Biochemist: The target is large ribosomal subunit protein uL22, from unclassified Spirochaetota.

Target sequence: MVARAEAKYVRISGRKVNKYGRAVKHLPYKEAKAALNLVTAHGARTLYKVMQSAVSNLMAKSKNIDEDTIKVDSVRVNEGPTLKRWRPRARGRADRIRKRTCHIEVIVSGEEIKK

Starting binder: HLSPAEKERQLAEYKAQLQKNAAYKSKLRREMNRLEERLDEDPSLSEAARAAIRARLRELRRMVARSRARAAEILQKMKELLQ

In silico complex, binder last:
Amino acid sequence: MVARAEAKYVRISGRKVNKYGRAVKHLPYKEAKAALNLVTAHGARTLYKVMQSAVSNLMAKSKNIDEDTIKVDSVRVNEGPTLKRWRPRARGRADRIRKRTCHIEVIVSGEEIKK
Amino acid sequence: HLSPAEKERQLAEYKAQLQKNAAYKSKLRREMNRLEERLDEDPSLSEAARAAIRARLRELRRMVARSRARAAEILQKMKELLQ
């Protein structure tokens, strides 16, 4: 049983998120969850939320998923567009600021409980 | 003062340790599930057999607890490298 989730246009550098993605790829979900919760960084928290969404989607497909068999199969982080924003300044001018974005995809798998 | 390459190698090593530990824990939990099923579904088990199964389950629970503690230690080391 496989499920996915993604977040597009996340306002964080893809390089930052990819660091945590490589650390948790192919780990069991419980260990990946613990690892991401131990790291107090925006990129780790963002990846954690996408991973939780993928697991929720997995459990929506089957009511009998064995949580102990759930693992992180894939973390894919692609660079998104750089957002250009204007910050108001004095004298009618505005400064341009650049915000990097990324797209995050997490794929998880798990097995149903055997009776 | 680890270089980026050294950090990546060390993280890969910790990840391999977590994967191996998780596989070991999964094997323990499968045995526990089989034993619990026998206790629930086999009315012909003698009291001696039931006591032996319960003793094995206690041992398996201790082994799972040790496996979880080892995972926590490895995760703490990974946290330090990821910061």
């Amino acid at each position: 049983m496989v499920a996915r989730a993604e977040a597009k246009y996340v306002r964080i550098s893809g390089r930052k998120v990819n660091k945590y993605g490589r650390a948790v790829k192919h780990l069991p979900y419980k260990e990946a969850k613990a690892a991401l919760n131990l790291v107090t960084a925006h990129g780790a928290r963002t990846l954690y939320k996408v991973m939780q969404s993928a697991v929720s989607n997995l459990m929506a497909k089957s009511k009998n998923i064995d949580e102990d068999t759930i693992k992180v199969d894939s973390v894919r982080v692609n660079e998104g567009p750089t957002l250009k924003r204007w910050r108001p300044r004095a004298r009618g001018r505005a400064d341009r600021i650049r915000k990097r974005t990324c797209h995050i995809e997490v794929i998880v798998s798990g097995e149903e409980i055997k009776k | 003062h680890l270089s980026p390459a050294e950090k990546e190698r060390q993280l890969a090593e910790y990840k391999a340790q977590l994967q191996k530990n998780a596989a070991y824990k999964s094997k323990l939990r499968r045995e526990m599930n089989r034993l619990e099923e026998r206790l629930d579904e086999d009315p012909s088990l003698s009291e001696a057999a039931r006591a032996a199964i319960r003793a094995r389950l206690r041992e398996l629970r201790r082994m799972v607890a040790r496996s979880r503690a080892r995972a926590a230690e490895i995760l703490q080391k990974m946290k330090e490298l990821l910061q």

Structural biologist: Nothing here is measured: every structure and every effect on binding is a model's prediction.

Biochemist: What do K15L in the binder's first helix and M78A in its second do?

Structural biologist: K15 hydrogen-bonds to the target backbone at R22 and K25 and lies against A23 and L27, while M78 grazes A23. Predicted affinity rises sharply, making this the working design. The binder shifts, with L15 on target A23 and A78 brushing L38. Binder E8 gains a salt bridge to target K19, and binder Q19 trades a backbone hydrogen bond at H26 for bonds at R22 and A23. Binder A22 leaves target P28, and binder R29 loses its salt bridge to D68. Leucine may suit this nonpolar patch better than lysine, though neither substitution is isolated.

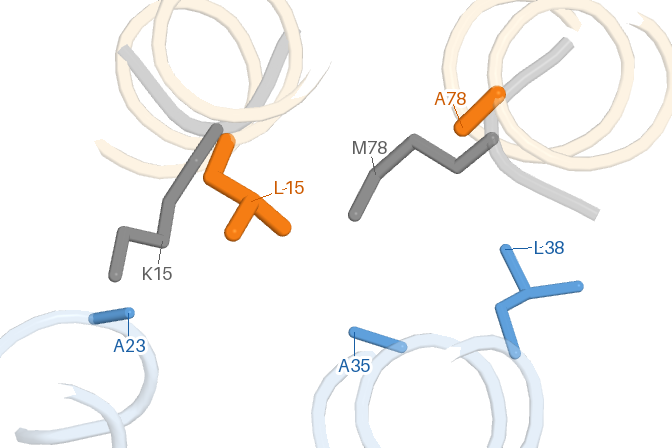
K15L and M78A near target A23, A35 and L38, with the old binder laid onto the new pose, old side chains gray, new ones orange and target residues blue. Dashes in these pictures mark polar contacts in a single prediction; the text counts only contacts that most of the models share.

Biochemist: How about E8L, L18N and K79Y?

Structural biologist: E8 makes that new salt bridge, L18 in the first helix rests on target L27, and K79 in the second lies along L38. The design ranks far lower, and no reliable binding mode emerges. Losing a charge pair and putting a polar amide against leucine could both contribute.

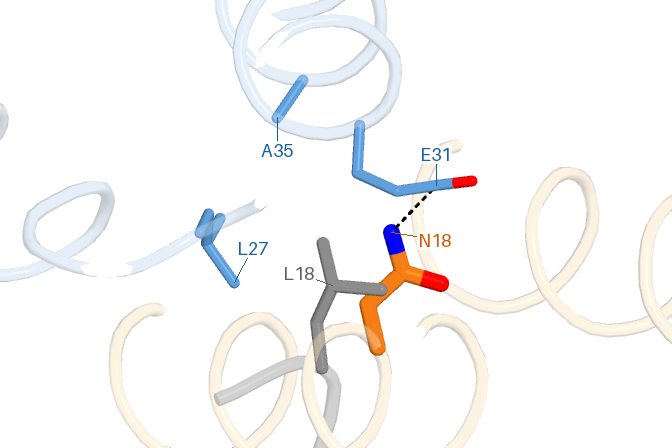
L18N beside target L27, E31 and A35.

Biochemist: And L15F with R30E and A78M?

Structural biologist: L15 touches only target A23, R30 in the first helix has no lasting contact, and A78 just reaches L38. Computed binding goes up, and all three carry forward into the working design. F15 spans target A23, A35 and V39, the restored M78 settles on A35, and binder L82 gains V39. E30 stays out of contact, so the likely benefit is larger nonpolar groups filling the space over small target side chains.

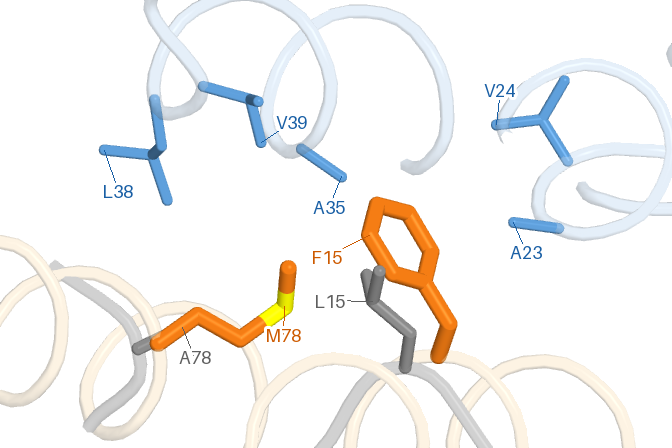
L15F and A78M with target A23, V24, A35, L38 and V39.

Biochemist: What happens with F15M, K25Q and A49E?

Structural biologist: F15 covers that three-residue patch, the binder's K25 in the first helix forms a salt bridge with target E31, and A49 in the second has no steady partner. The modelled interface deteriorates. M15 keeps A23 and A35, but both it and binder L82 lose V39, and Q25 only skims P28 and E31. New contacts from binder N33 to target E111 and binder L75 to E31 apparently cannot offset the thinner packing and lost charge pair.

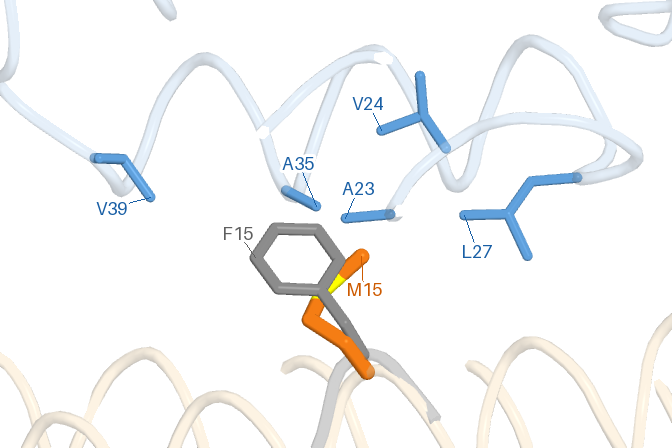
F15M among target A23, V24, L27, A35 and V39.

Biochemist: What about L11V, Q19V and A22V, all in the first helix?

Structural biologist: L11 grazes target V39, and A22 sits on L27. Q19 packs against A23 and L27 while hydrogen-bonding to the target backbone at R22, A23 and K25. Predicted affinity falls steeply. The binder docks differently, with V11 on target K19, V19 on L27, and V22 on E31 and A35. Valine's side chain cannot hydrogen-bond, and three beta-branched residues may also suit a helix poorly.

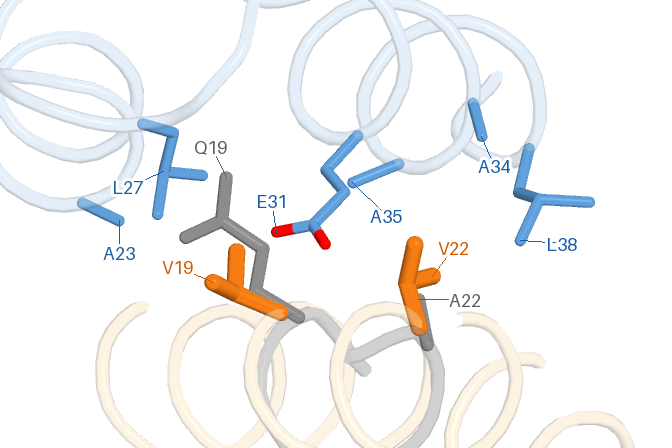
Q19V and A22V near target A23, L27, E31 and A35, with the old binder laid onto the new pose.

Biochemist: How does the binder take K25N, R68I and K79V?

Structural biologist: Its K25 pairs with target E31, R68 in the second helix brushes target D68, and K79 lies on L38. Computed binding goes down a long way, leaving no dependable pose. Asparagine cannot form the salt bridge, and valine may be too short to replace lysine's carbon chain against L38.

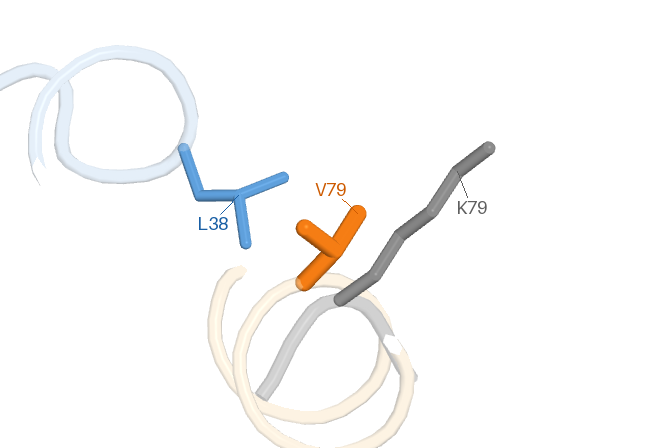
K79V by target L38, with the variant laid onto the earlier design's pose.

Biochemist: Suppose F15V is paired with L82W?

Structural biologist: F15 covers target A23, A35 and V39, and L82, at the end of the second helix, contacts L38 and V39. This pair is expected to hurt badly. V15 reaches only A23, and W82 finds no stable contact. Binder L75 picks up target E31, but M78 loses A35 and Q19 loses its bond to the target's K25 backbone. Valine seems too small for its site, and tryptophan perhaps too bulky for its own.

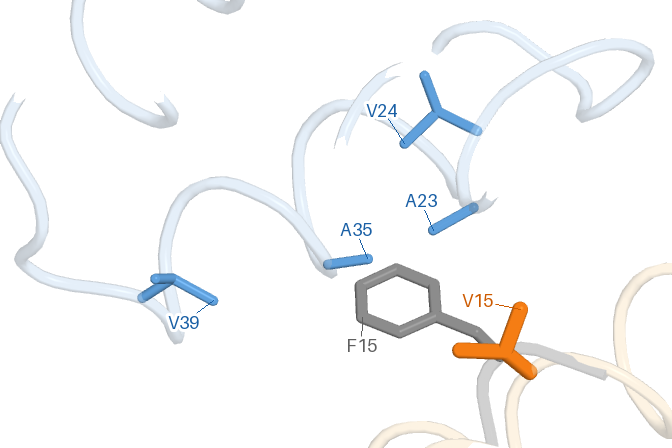
F15V facing target A23, V24, A35 and V39.

Biochemist: And E8I, F15Y and L75I?

Structural biologist: E8 pairs with target K19, F15 fills the nonpolar patch, and L75 in the second helix covers A34 and A35. The result ranks much lower, with no trustworthy placement. Tyrosine might bury a hydroxyl without a partner, but the lost salt bridge or isoleucine's branching could matter as much.

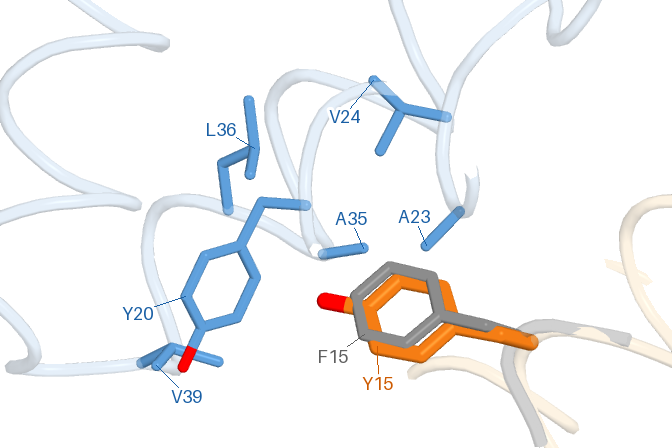
F15Y among target Y20, A23, V24, A35, L36 and V39.

Biochemist: What comes of Q19K, K20I and S44D?

Structural biologist: Q19 bonds to the target backbone at R22, A23 and K25, whereas neighbouring K20 and the binder's loop residue S44 have no steady contacts. Predicted affinity is about level, and the working design stays. The binder's K19 keeps the R22 hydrogen bond and the packing on L27, its A22 gains target P28, and I20 and D44 remain uninvolved. A long hydrogen-bond donor seems able to stand in for glutamine.

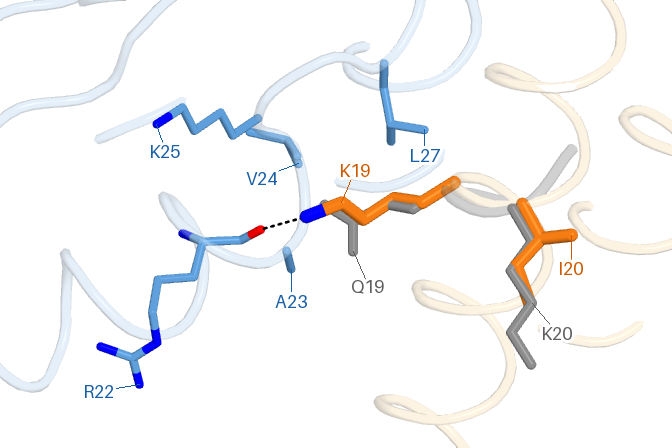
Q19K and K20I with target R22, A23, V24, K25 and L27.

Biochemist: What about F15M, L18V and L75K together?

Structural biologist: All three make nonpolar contacts: F15 with target A23, A35 and V39, L18 with L27, and L75 with A34 and A35. The modelled interface deteriorates severely, and the binder's position becomes uncertain. Trimming two side chains while putting a charge against alanines plausibly undermines the packing of both helices.

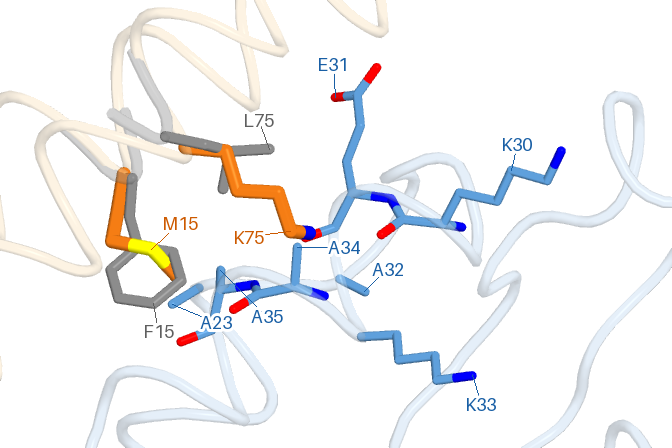
F15M and L75K near target A23, E31, A34 and A35, with the variant laid onto the earlier design's pose.

Biochemist: How do E8Y, F15V and A71N fare?

Structural biologist: E8 holds target K19, F15 spans its usual patch, and A71 in the second helix sits against E31. Computed binding drops sharply, with no convincing docking. Valine at 15 again accompanies a large loss, although the missing charge at 8 and the bigger polar group at 71 may share the blame.

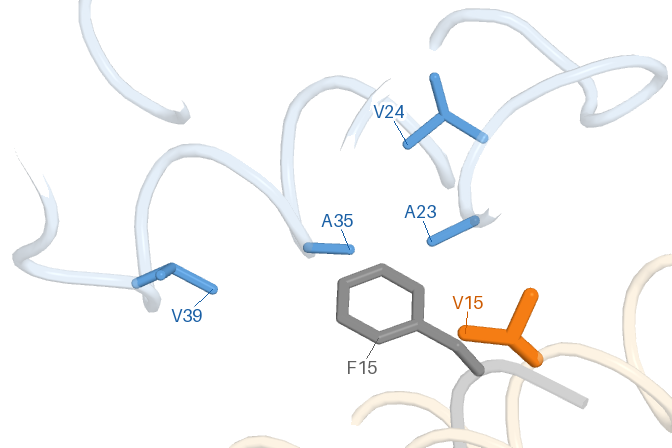
F15V with target A23, V24, A35 and V39.

Biochemist: And if the substitutions are L11F, A71K and L82A?

Structural biologist: L11 is at the fringe of target V39, A71 meets E31, and L82 covers L38 and V39. They are expected to hurt considerably. F11 now packs against V39, K71 lies on E31 without forming a salt bridge, and A82 keeps only L38. Shortening residue 82 may cost something, but these contacts don't explain so large a fall.

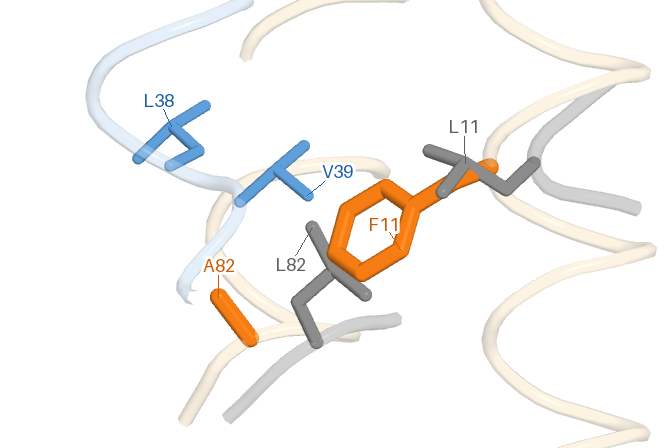
L82A and L11F beside target L38 and V39.

Biochemist: What does F15M do alongside R68K?

Structural biologist: F15 reaches target A23, A35 and V39, while the binder's R68 hardly meets target D68. This design ranks lower. K68 gains a salt bridge to D68, yet M15 and binder L82 both lose V39, as they did with methionine before. That repetition suggests the ring helps hold this end of the interface together.

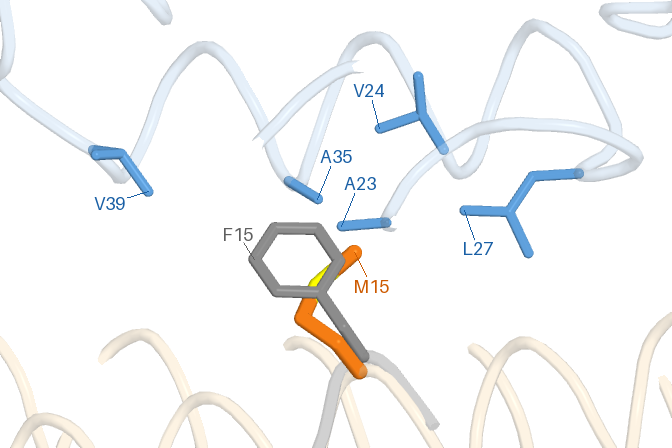
F15M near target A23, V24, L27, A35 and V39.

Biochemist: How about L11F, L18M and A22L?

Structural biologist: L11 skims target V39, and L18 and A22 flank L27. Predicted affinity falls a great deal, and the complex has no well-defined arrangement. All three stay nonpolar, so shape is the likelier problem, perhaps leucine crowding a space that fits alanine.

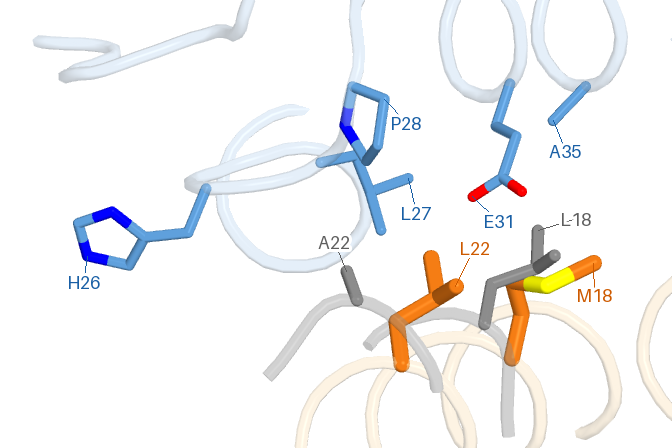
A22L and L18M by target H26, L27, P28, E31 and A35.

Biochemist: And F15L with R29S?

Structural biologist: F15 has its three nonpolar partners, and R29 in the first helix lightly touches target D68 and T69. Computed binding goes down. L15 retains only A23 and S29 has no steady contact, though binder M78 gains target L38. Since R29 made so little contact, the smaller side chain at 15 is the likelier cause.

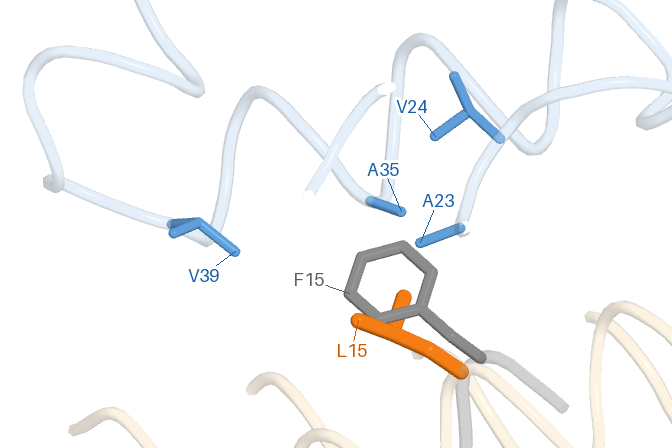
F15L opposite target A23, V24, A35 and V39.

Biochemist: What of F15W, L18F and M78F?

Structural biologist: F15 and M78 share target A35, and L18 rests on L27. The modelled interface deteriorates drastically, with no credible pose. Three bulkier groups close together probably overfill the space, although this doesn't show whether any one would fit alone.

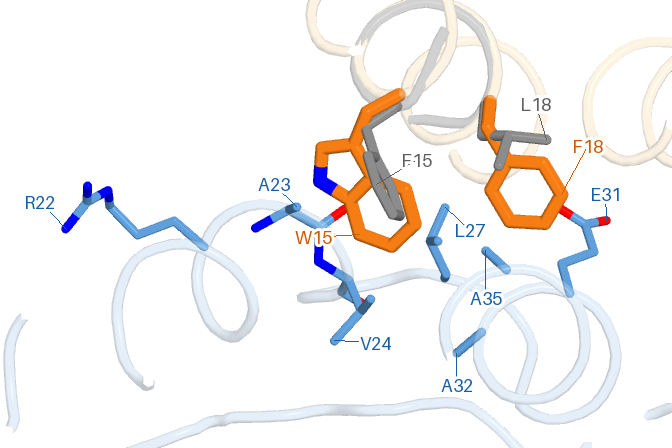
F15W and L18F near target A23, L27, E31 and A35, with the variant laid onto the earlier design's pose.

Biochemist: What follows from R66A and R68K in the second helix?

Structural biologist: R66 has no regular partner, and R68 only grazes target D68. The ranking is essentially unchanged, so the working design stands. A66 stays clear of the target, and K68 merely brushes D68 this time. Both positions look peripheral, which points to F15M as the cause of the earlier loss alongside R68K.

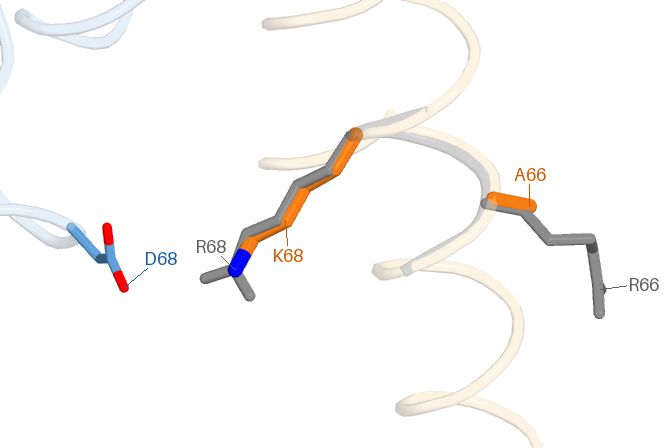
R68K and R66A with target D68.

Biochemist: And Q19M with R68S?

Structural biologist: Q19 makes its backbone hydrogen bonds and packs against target A23 and L27, while R68 is at the edge of D68. Predicted affinity falls. M19 keeps only the A23 packing, and S68 loses touch with the target. Unlike glutamine or lysine, methionine offers the backbone no hydrogen-bond donor, which probably explains the loss.

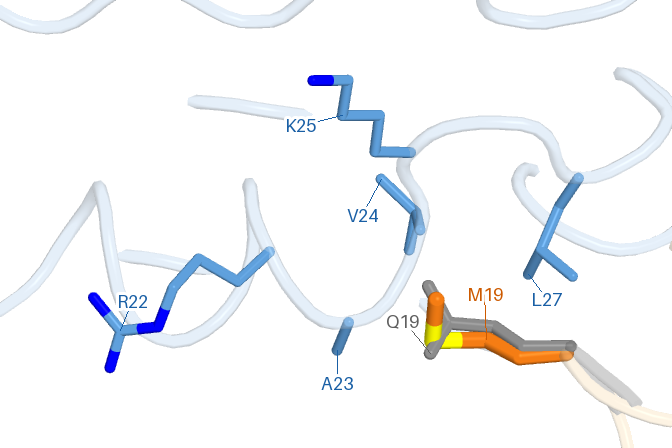
Q19M beside target R22, A23, V24, K25 and L27.

Biochemist: Which design is best overall?

Structural biologist: The one made by L15F, R30E and A78M. It ranks far higher than the start, has a confidently predicted interface, and differs from it only by K15F and R30E.

Its sequence is: HLSPAEKERQLAEYFAQLQKNAAYKSKLREEMNRLEERLDEDPSLSEAARAAIRARLRELRRMVARSRARAAEILQKMKELLQ

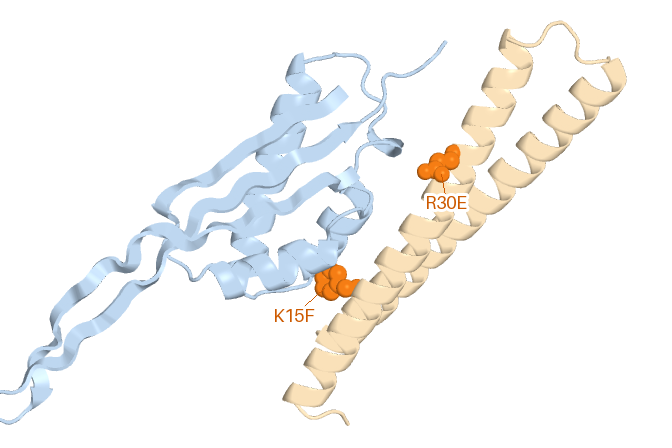
The whole final complex, with the target pale blue, the binder pale orange and side chains that differ from the start as orange spheres.

Biochemist: So what does this target want from a binder?

Structural biologist: The predictions favor a closely fitted nonpolar core, with phenylalanine at binder position 15 over target A23, A35 and V39. L18 and a small A22 flank target L27. From the second helix, A71 meets target E31, L75 and M78 cover A35, and L82 and the long chain of K79 cover L38, with L82 also reaching V39.

Around that core, they favor a long hydrogen-bond donor at 19, glutamine or lysine, for the target backbone near R22. They also favor an acid at 8 for target K19 and a base at 25 for target E31. Binder positions 20, 44, 66 and 68 look more tolerant.

The changes to avoid are shrinking residue 15, making 19 nonpolar, removing the salt bridges, and putting polar groups or several bulky rings into the core. Because substitutions always come in groups, the case is firmest for positions 15 and 19 and more tentative elsewhere.